Fitting an antibody to a plasmid stabilization system protein

How does an antibody cover aromatic and aliphatic side chains while satisfying the charged and polar groups beside them? That is the problem posed by this site on a plasmid stabilization system protein from Alphaproteobacteria. All structures and outcomes here come from computation, and none from experiment.

Target sequence: MTRPWRLTRQAEESLTEIALWTYETFGPAQAEAYEAELLDCCERIAAGEAVTQGCDVLVPGAEGLRFARAGGHHVVFVEREGAVVVVDVVHQRMDLARRVRELGH

Starting antibody Fv: VH: QVQLVQSGAEVKKPGASVKVSCKASGYTFTYFSMHWVRQAPGQGLEWMGTILSKDGEIKYNEKFKGKATMTSDTSASTAYMELSSLRSDDTAVYYCARSVYPASLVFPYWGQGTTVTVSS VL: DIVMTQSPSTLSASVGDRVTITCKASQSIDKELAWYQQKPGKAPKLLISDASSLASGVPSRFSGSGSGTEFTLTISSLQPDDFATYFCQQFYFDTATFGQGTKLEIK

The two are predicted to dock like this:
């Protein structure tokens, strides 16, 4: 059963930036394909079909934040009241820990 | 568009140090990490490390910890890499590179390279 | 560390030939593999990322495939501009490792 899901303002901004940077290097077809891959990950998270981890493996005390890998990026989300809220999309684990500290406190 | 322009070639004696610069233009410098890659003569490429321009956080390849020091000057849009206690096997071309995404490790943009020669 | 091994180390070929270069990873890297072309005295040029995604401006005669531990770069019909050294590179997690390179020479 697929739960409802949504993007925060920060997650929407991150996806927009990723699309622009993908376009700069690979052109519009790849930017569209990669955005679809990232959004498909959001669907799989909501369906309970994605491999996910707690962000507390990277940042102690990160309350309720989880991530799943999508291509070269990580989709950061929380689960609340039967829904999935995607809070950011971040590329590297080093950058992931930093971004989670900014979010999870 | 995106350009990375490095400082000129250097000839050094063993035990000296050298600081290579990489001036960036065509993008917002603080949005992207800068990466350093070396290539010894006739050899392959080695990633040396990454500096995150936003907060100066650094990830070194363990091989180069203590040899390389990475810094940046955001007001000048310039990254630096300093090599200390130079030895002859530090002779190489040193490249700066910018990634596709912030902190990613795929490099569409490269500086022209800086040749560092260490000889007695 | 993830070790990337290319084969062959040197490849001789003629204009018009189809060539294939192989890259093996010491562990699974999913599709996190890039290919670069390098000519003497020049910086590397990105050709392909994510095993198969061509960078803008790269001719369609270049293609990449593979996942997990085995990857290939194929040039379907060699042109004079293609004689160069080719490197694969993994970008799995937070480190980068390059293969040792494959020099493609004119026969």
């Amino acid at each position: 059963m697929t739960r409802p899901w949504r993007l925060t303002r920060q997650a929407e901004e991150s996806l927009t930036e990723i699309a622009l940077w993908t376009y700069e290097t690979f052109g519009p077809a790849q930017a569209e394909a990669y955005e679809a891959e990232l959004l498909d990950c959001c669907e799989r998270i909501a369906a309970g079909e994605a491999v996910t981890q707690g962000c507390d493996v990277l940042v102690p005390g990160a309350e309720g934040l989880r991530f799943a890998r999508a291509g070269g990026h990580h989709v950061v989300f929380v689960e609340r009241e039967g829904a999935v809220v995607v809070v950011d999309v971040v590329h590297q684990r080093m950058d992931l820990a930093r971004r989670v500290r900014e979010l999870g406190h | 568009q995106v350009q990375l322009v490095q400082s000129g070639a250097e000839v050094k004696k063993p035990g000296a140090s050298v600081k290579v610069s990489c001036k960036a233009s065509g993008y917002t410098f603080t949005y992207f990490s800068m990466h350093w890659v070396r290539q010894a003569p006739g050899q392959g490429l080695e990633w040396m490390g990454t500096i995150l321009s936003k907060d100066g956080e650094i990830k070194y390849n363990e091989k180069f910890k203590g040899k390389a020091t990475m810094t940046s000057d955001t007001s000048a849009s310039t990254a630096y890499m300093e090599l200390s206690s130079l030895r002859s096997d530090d002779t190489a071309v040193y490249y700066c590179a910018r990634s596709v995404y912030p902190a990613s490790l795929v490099f569409p943009y490269w500086g022209q390279g800086t040749t560092v020669t260490v000889s007695s | 560390d993830i070790v990337m091994t290319q084969s062959p180390s040197t490849l001789s070929a003629s204009v018009g030939d189809r060539v294939t270069i192989t890259c093996k990873a010491s562990q699974s890297i999913d599709k996190e593999l890039a290919w670069y072309q390098q000519k003497p005295g020049k910086a590397p040029k990105l050709l392909i990322s994510d095993a198969s995604s061509l960078a803008s401006g790269v001719p369609s005669r270049f293609s990449g495939s593979g996942s997990g531990t085995e990857f290939t770069l194929t040039i379907s019909s060699l042109q004079p501009d293609d004689f160069a050294t080719y490197f694969c590179q993994q970008f799995y997690f937070d480190t980068a490792t390059f293969g040792q390179g494959t020099k493609l020479e004119i026969k």

H: and L: mark the antibody's heavy and light chains, each numbered sequentially. Unprefixed residues belong to the target. Each round mutates the parent sequence, the best design so far, which changes only when a variant outranks it.

Q: Round 1 makes H:F32Y, H:A103S and L:F93S, whose original side chains rest against W21, D95 and R93, respectively. Does predicted binding rise or fall?

A: It falls a long way, and no reliable pose emerges. Each mutation adds a hydroxyl, which may be costly to bury, but their effects cannot be separated.

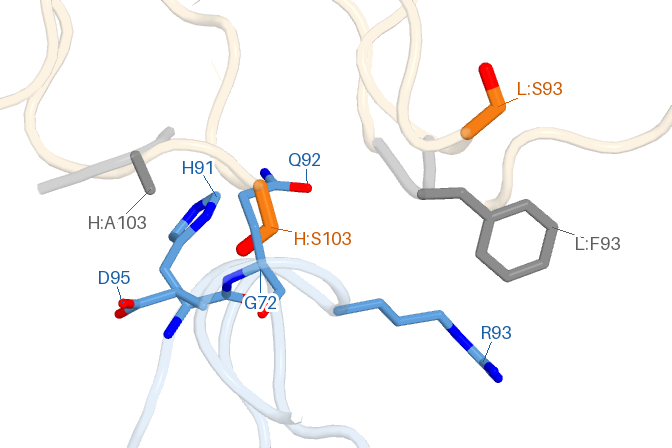
H:A103S and L:F93S are overlaid on the parent's pose near R93 and D95, with old side chains gray, new ones orange and target residues blue. The close-ups each come from a single predicted structure, whose polar contacts are dashed; the description keeps to bonds found in a majority of the models.

Q: In CDR-H3, H:Y101 contacts I18, W21, H73 and H91 and hydrogen-bonds to T22, while framework residue L:S49 meets F26. Are H:Y101W and L:S49K likely to hurt?

A: Yes, predicted binding falls sharply, leaving the pose uncertain. Either larger side chain might crowd its neighbors.

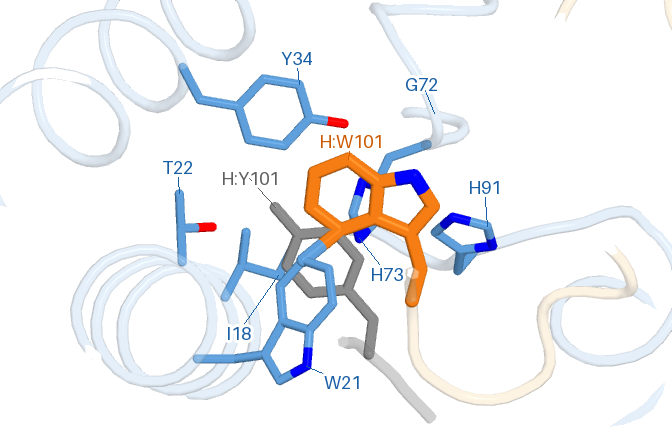
H:Y101W is shown among I18, W21, T22, H73 and H91.

Q: H:F32Q replaces a CDR-H1 ring lying on W21, and L:A55F enlarges a CDR-L2 residue that grazes T25 and F26. Is the pair beneficial, detrimental or neutral?

A: Strongly detrimental in the model, with no dependable pose. Lost aromatic packing or excess bulk at L:55 could be responsible.

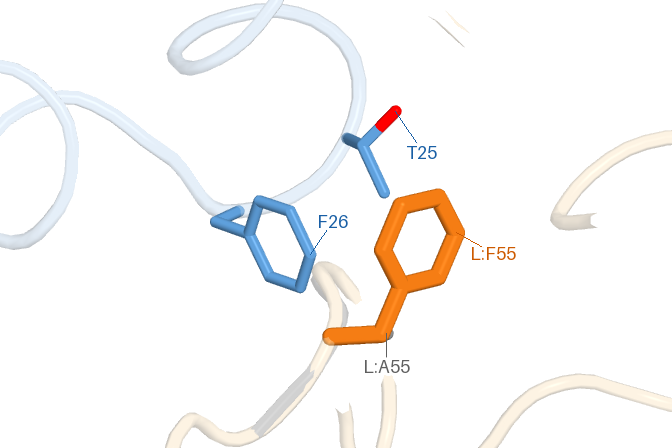
L:A55F is overlaid on the parent's pose beside T25 and F26.

Q: H:F32W and H:Y101F alter rings that touch W21. Should this variant bind better or worse than the parent sequence?

A: Far worse, by prediction, and its placement is unresolved. Phenylalanine cannot supply the hydrogen bond to T22, and tryptophan may fit poorly at H:32.

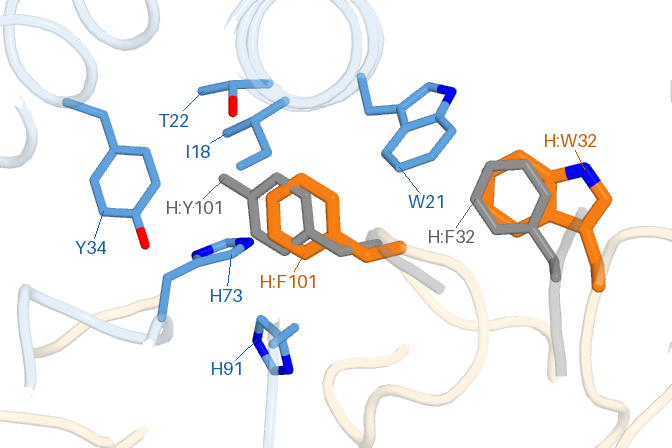
H:Y101F and H:F32W appear with I18, W21 and T22.

Q: Round 5 pairs H:P102V, at a CDR-H3 contact with W21, with L:A55F, at the edge of T25 and F26. Is the interaction likely to suffer?

A: Yes, a large loss is predicted, without a trustworthy pose. Proline may hold the loop in shape, though the phenylalanine could equally be at fault.

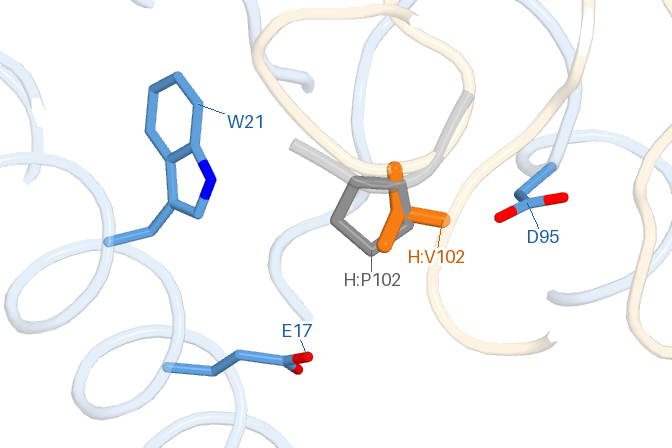
H:P102V is shown near E17, W21 and D95.

Q: H:Y31 in CDR-H1 has no steady partner, and L:A55 only brushes T25 and F26. Which label fits H:Y31K with L:A55V: beneficial, detrimental or neutral?

A: Beneficial in the model, so this becomes the parent sequence. H:K31 forms a salt bridge with E17, and L:V55 settles against T25 and F26. Charge pairing and a modest gain in nonpolar bulk may both help. Elsewhere, H:E57 pairs with R101, while L:S56 loses a hydrogen bond to the T25 backbone.

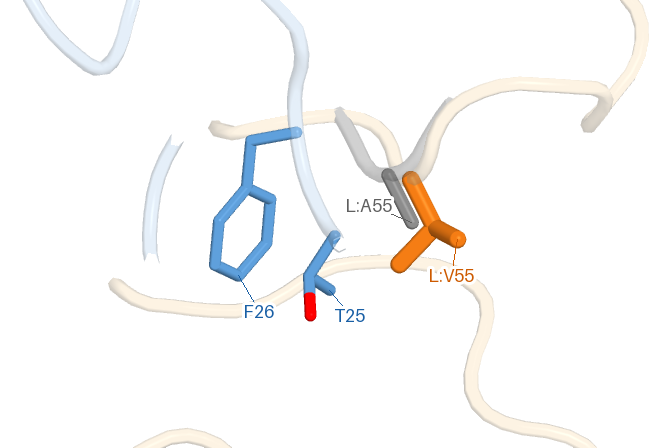
L:A55V is shown beside T25 and F26.

Q: Within CDR-H3, H:V100 lies against T25 and F26, and H:S104 against H91. Is the variant with H:V100L and H:S104G expected to bind more or less tightly than the parent sequence?

A: Less tightly; predicted binding drops. Leucine keeps T25 but loses F26, and glycine gives up H91, merely skimming Q92. The loop probably fits less closely, despite new light-chain contacts elsewhere.

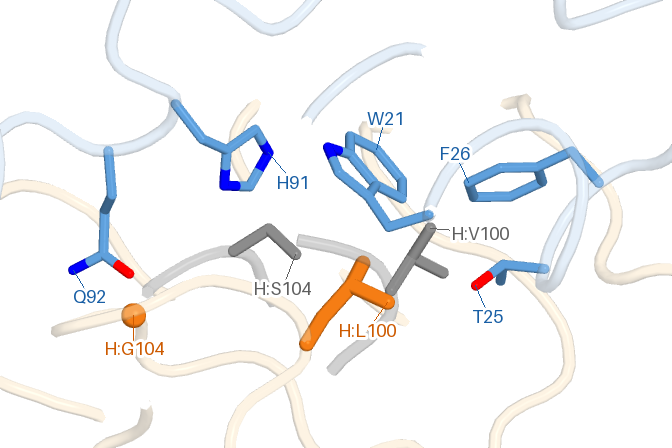
H:V100L and H:S104G appear with T25, F26, H91 and Q92.

Q: H:Y101 now touches Y34 alongside its earlier partners, while L:Y92 in CDR-L3 hardly reaches R69. Would H:Y101L and L:Y92R hurt?

A: Yes, severely, according to the model, which finds no convincing pose. Leucine lacks both ring and hydroxyl, and arginine may be repelled by R69.

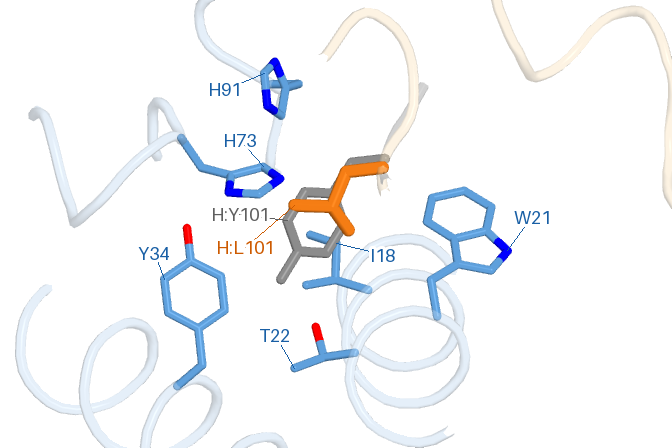
H:Y101L is shown among I18, W21, T22 and Y34.

Q: H:L52 in CDR-H2 contacts M94 and R98, while L:S53 in CDR-L2 touches F26 and hydrogen-bonds to Q30. Are H:L52Y and L:S53N beneficial, detrimental or neutral?

A: Beneficial by prediction, and both enter the parent sequence. The tyrosine only grazes M94, and the asparagine keeps F26 without the Q30 bond. L:S56 gains contact with F26, but other contacts disappear, so the interface does not readily explain the gain.

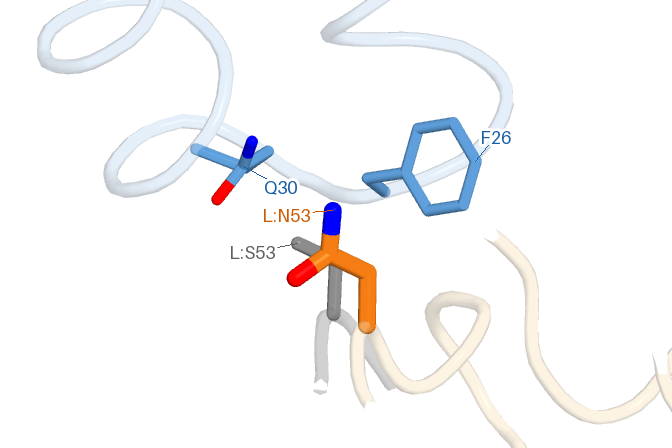
L:S53N is shown with F26 and Q30.

Q: Round 10 combines H:Y52I, H:Y109F and L:S49P. H:Y52 skims M94, H:Y109 in CDR-H3 skims E24 and T25, and L:S49 rests on F26. Is binding expected to improve or drop?

A: It is expected to drop steeply, with no settled pose. Proline might distort the framework beside F26, although the other mutations could contribute.

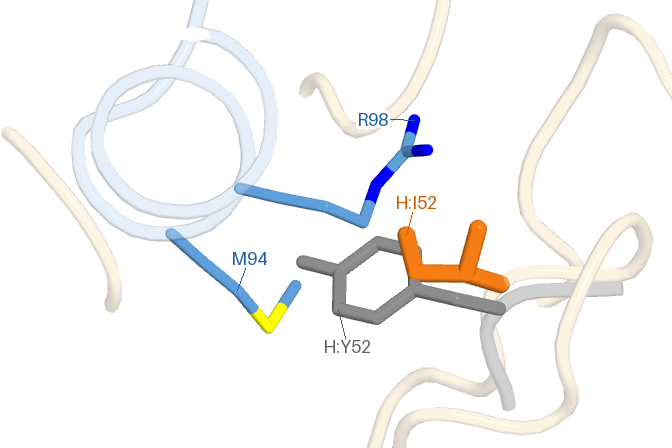
H:Y52I is shown near M94 and R98.

Q: H:T50 in CDR-H2 has no stable contact, H:Y101 nestles among I18, W21, T22 and their neighbors, and H:P108 in CDR-H3 meets T25. Are H:T50Y, H:Y101G and H:P108L likely to do harm?

A: Yes, the computed loss is large and the pose unreliable. Glycine presumably leaves a cavity, and replacing proline may loosen the loop.

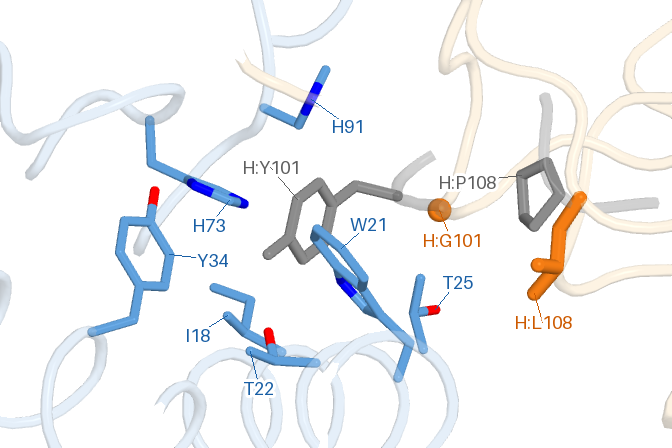
H:Y101G and H:P108L appear with W21, T22, T25 and H91.

Q: H:F32V changes a partner of W21, and H:V100I a partner of T25 and F26. Beneficial, detrimental or neutral?

A: Highly detrimental, the model predicts. Yet both residues keep their partners, and salt bridges appear from H:R98 to E24 and L:D30 to R69. The contacts do not explain the loss, though valine may cover W21 less fully than a ring.

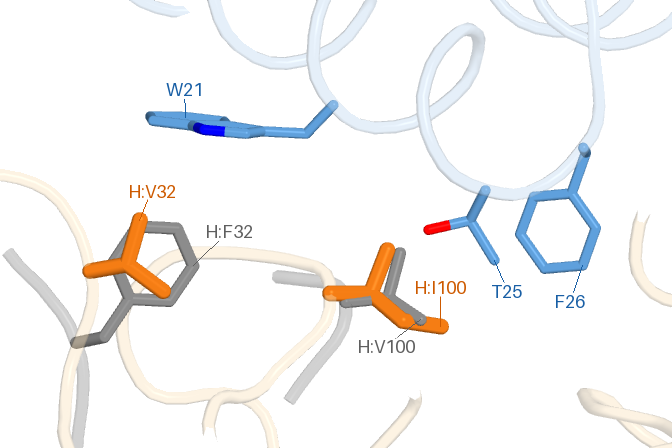
H:V100I and H:F32V are shown against W21, T25 and F26.

Q: H:Y52L and L:V55A restore starting residues at a faint M94 contact and a closer one with T25 and F26, while H:Y101G removes the ring bonded to T22. Better or worse?

A: Predicted binding is far worse. Leucine has no steady partner, alanine scarcely reaches T25 and F26, and glycine retains only a slight touch on W21. H:V100 also loses T25 and H:S104 loses H91, suggesting that CDR-H3 sits less snugly.

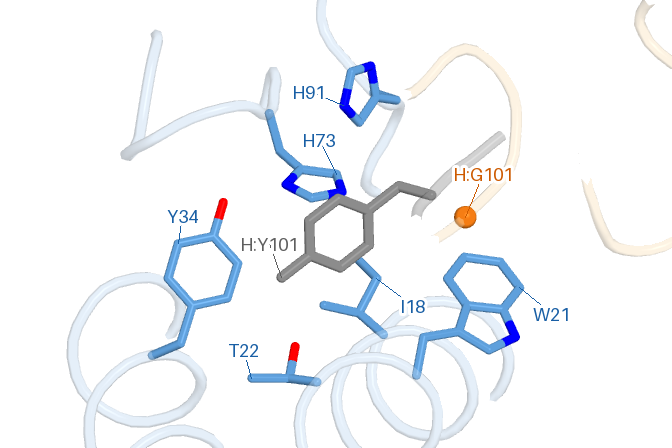
H:Y101G is shown among I18, W21, T22, H73 and H91.

Q: Round 14 makes H:S33T in CDR-H1 and L:Y92D and L:F93S in CDR-L3, at positions that currently have no steady target contact. Will the interaction suffer?

A: No, it is predicted to improve, and all three join the parent sequence. H:T33 still has no steady partner, but L:D92 and L:S93 form backbone hydrogen bonds with R93. Smaller side chains may let the loop approach, and aspartate suits a positively charged neighborhood. L:F93S also appears in the losing first round, so a combination's result need not describe each member.

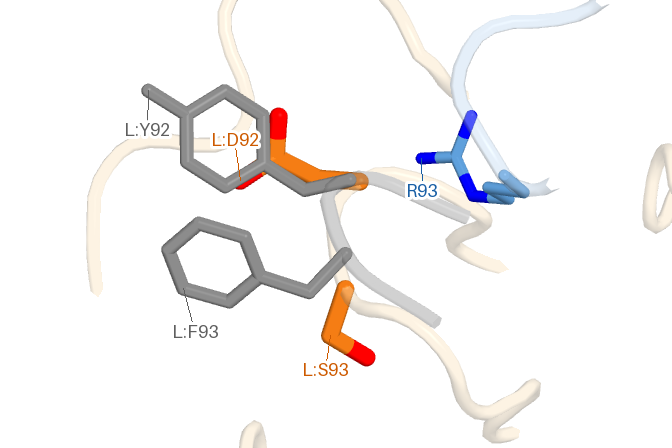
L:F93S and L:Y92D are shown beside R93.

Q: H:Y101 hydrogen-bonds to T22, H:A103 now rests on M94, and L:S93 has its backbone bond with R93. Are H:Y101F, H:A103S and L:S93P beneficial, detrimental or neutral?

A: Very detrimental in the prediction. Phenylalanine preserves the ring's packing but loses the T22 bond, serine bonds to D95, and proline lies against Q92. R93 loses its hydrogen bonds with CDR-L3 and its salt bridge with L:E32. These polar losses probably outweigh the new contacts.

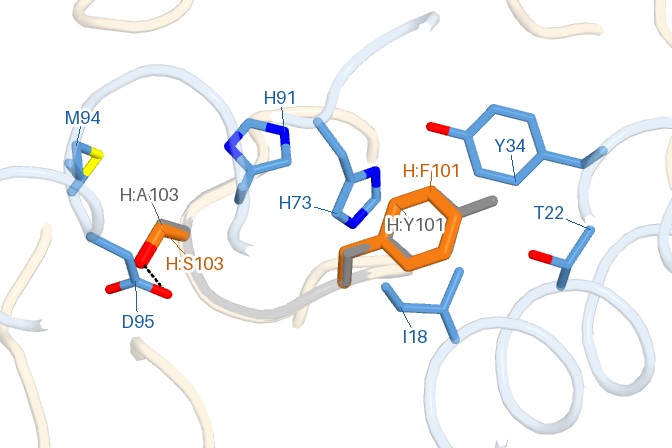
H:Y101F and H:A103S appear with T22, H91, M94 and D95.

Q: H:P102I and H:S104A replace CDR-H3 residues that touch W21 and H91, respectively. Does the variant bind better or worse?

A: Much worse, as modelled, with no credible pose. As with valine at H:102, losing proline's rigidity may matter, but neither mutation is tried alone.

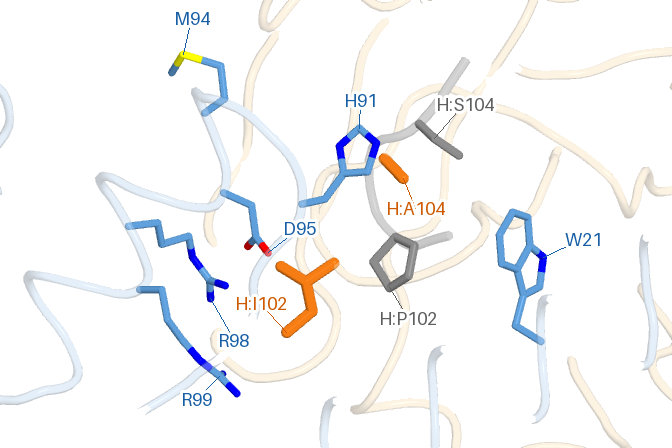
H:P102I and H:S104A are shown near W21, H91 and D95.

The best design overall comes from round 14 and is predicted to bind far better than the start, with a confidently modelled interface. It carries H:Y31K, H:S33T, H:L52Y, L:S53N, L:A55V, L:Y92D and L:F93S.

Final sequence: VH: QVQLVQSGAEVKKPGASVKVSCKASGYTFTKFTMHWVRQAPGQGLEWMGTIYSKDGEIKYNEKFKGKATMTSDTSASTAYMELSSLRSDDTAVYYCARSVYPASLVFPYWGQGTTVTVSS VL: DIVMTQSPSTLSASVGDRVTITCKASQSIDKELAWYQQKPGKAPKLLISDASNLVSGVPSRFSGSGSGTEFTLTISSLQPDDFATYFCQQFDSDTATFGQGTKLEIK

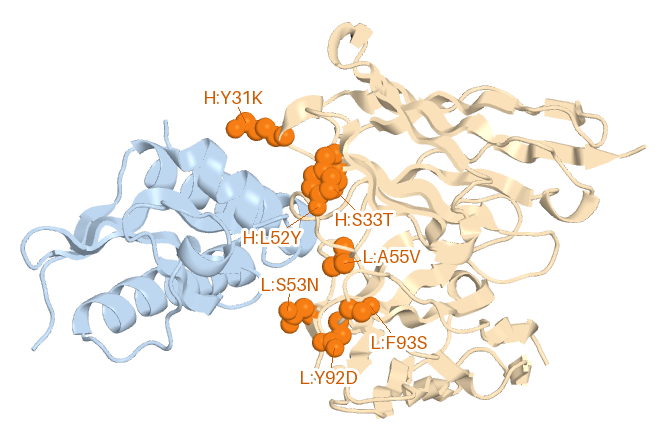
The final complex shows the target in pale blue and the antibody in pale orange, with side chains that differ from the start as orange spheres.

What does this target want? Because mutations always come in groups, individual preferences are inferences. The predictions favor a core of tyrosine at H:101, packing among I18, W21, H73 and H91 and bonding to T22, with phenylalanine at H:32 and proline at H:102 against W21. Around T25 and F26 they favor compact residues: valines at H:100 and L:55, proline at H:108, serine at L:49 and asparagine at L:53. Small H:A103 and H:S104 meet M94 and H91.

At the rim, they favor complementary charge: H:K31 facing E17, H:D55 and H:E57 facing R98, which H:Y52 also touches in the final model, and L:E32 facing R69 and R93. Small polar residues at L:92 and L:93 accompany backbone bonding to R93. The predictions disfavor combinations that replace H:Y101, H:F32 or H:P102, enlarge H:V100, put phenylalanine at L:55, or introduce proline at L:49 or L:93.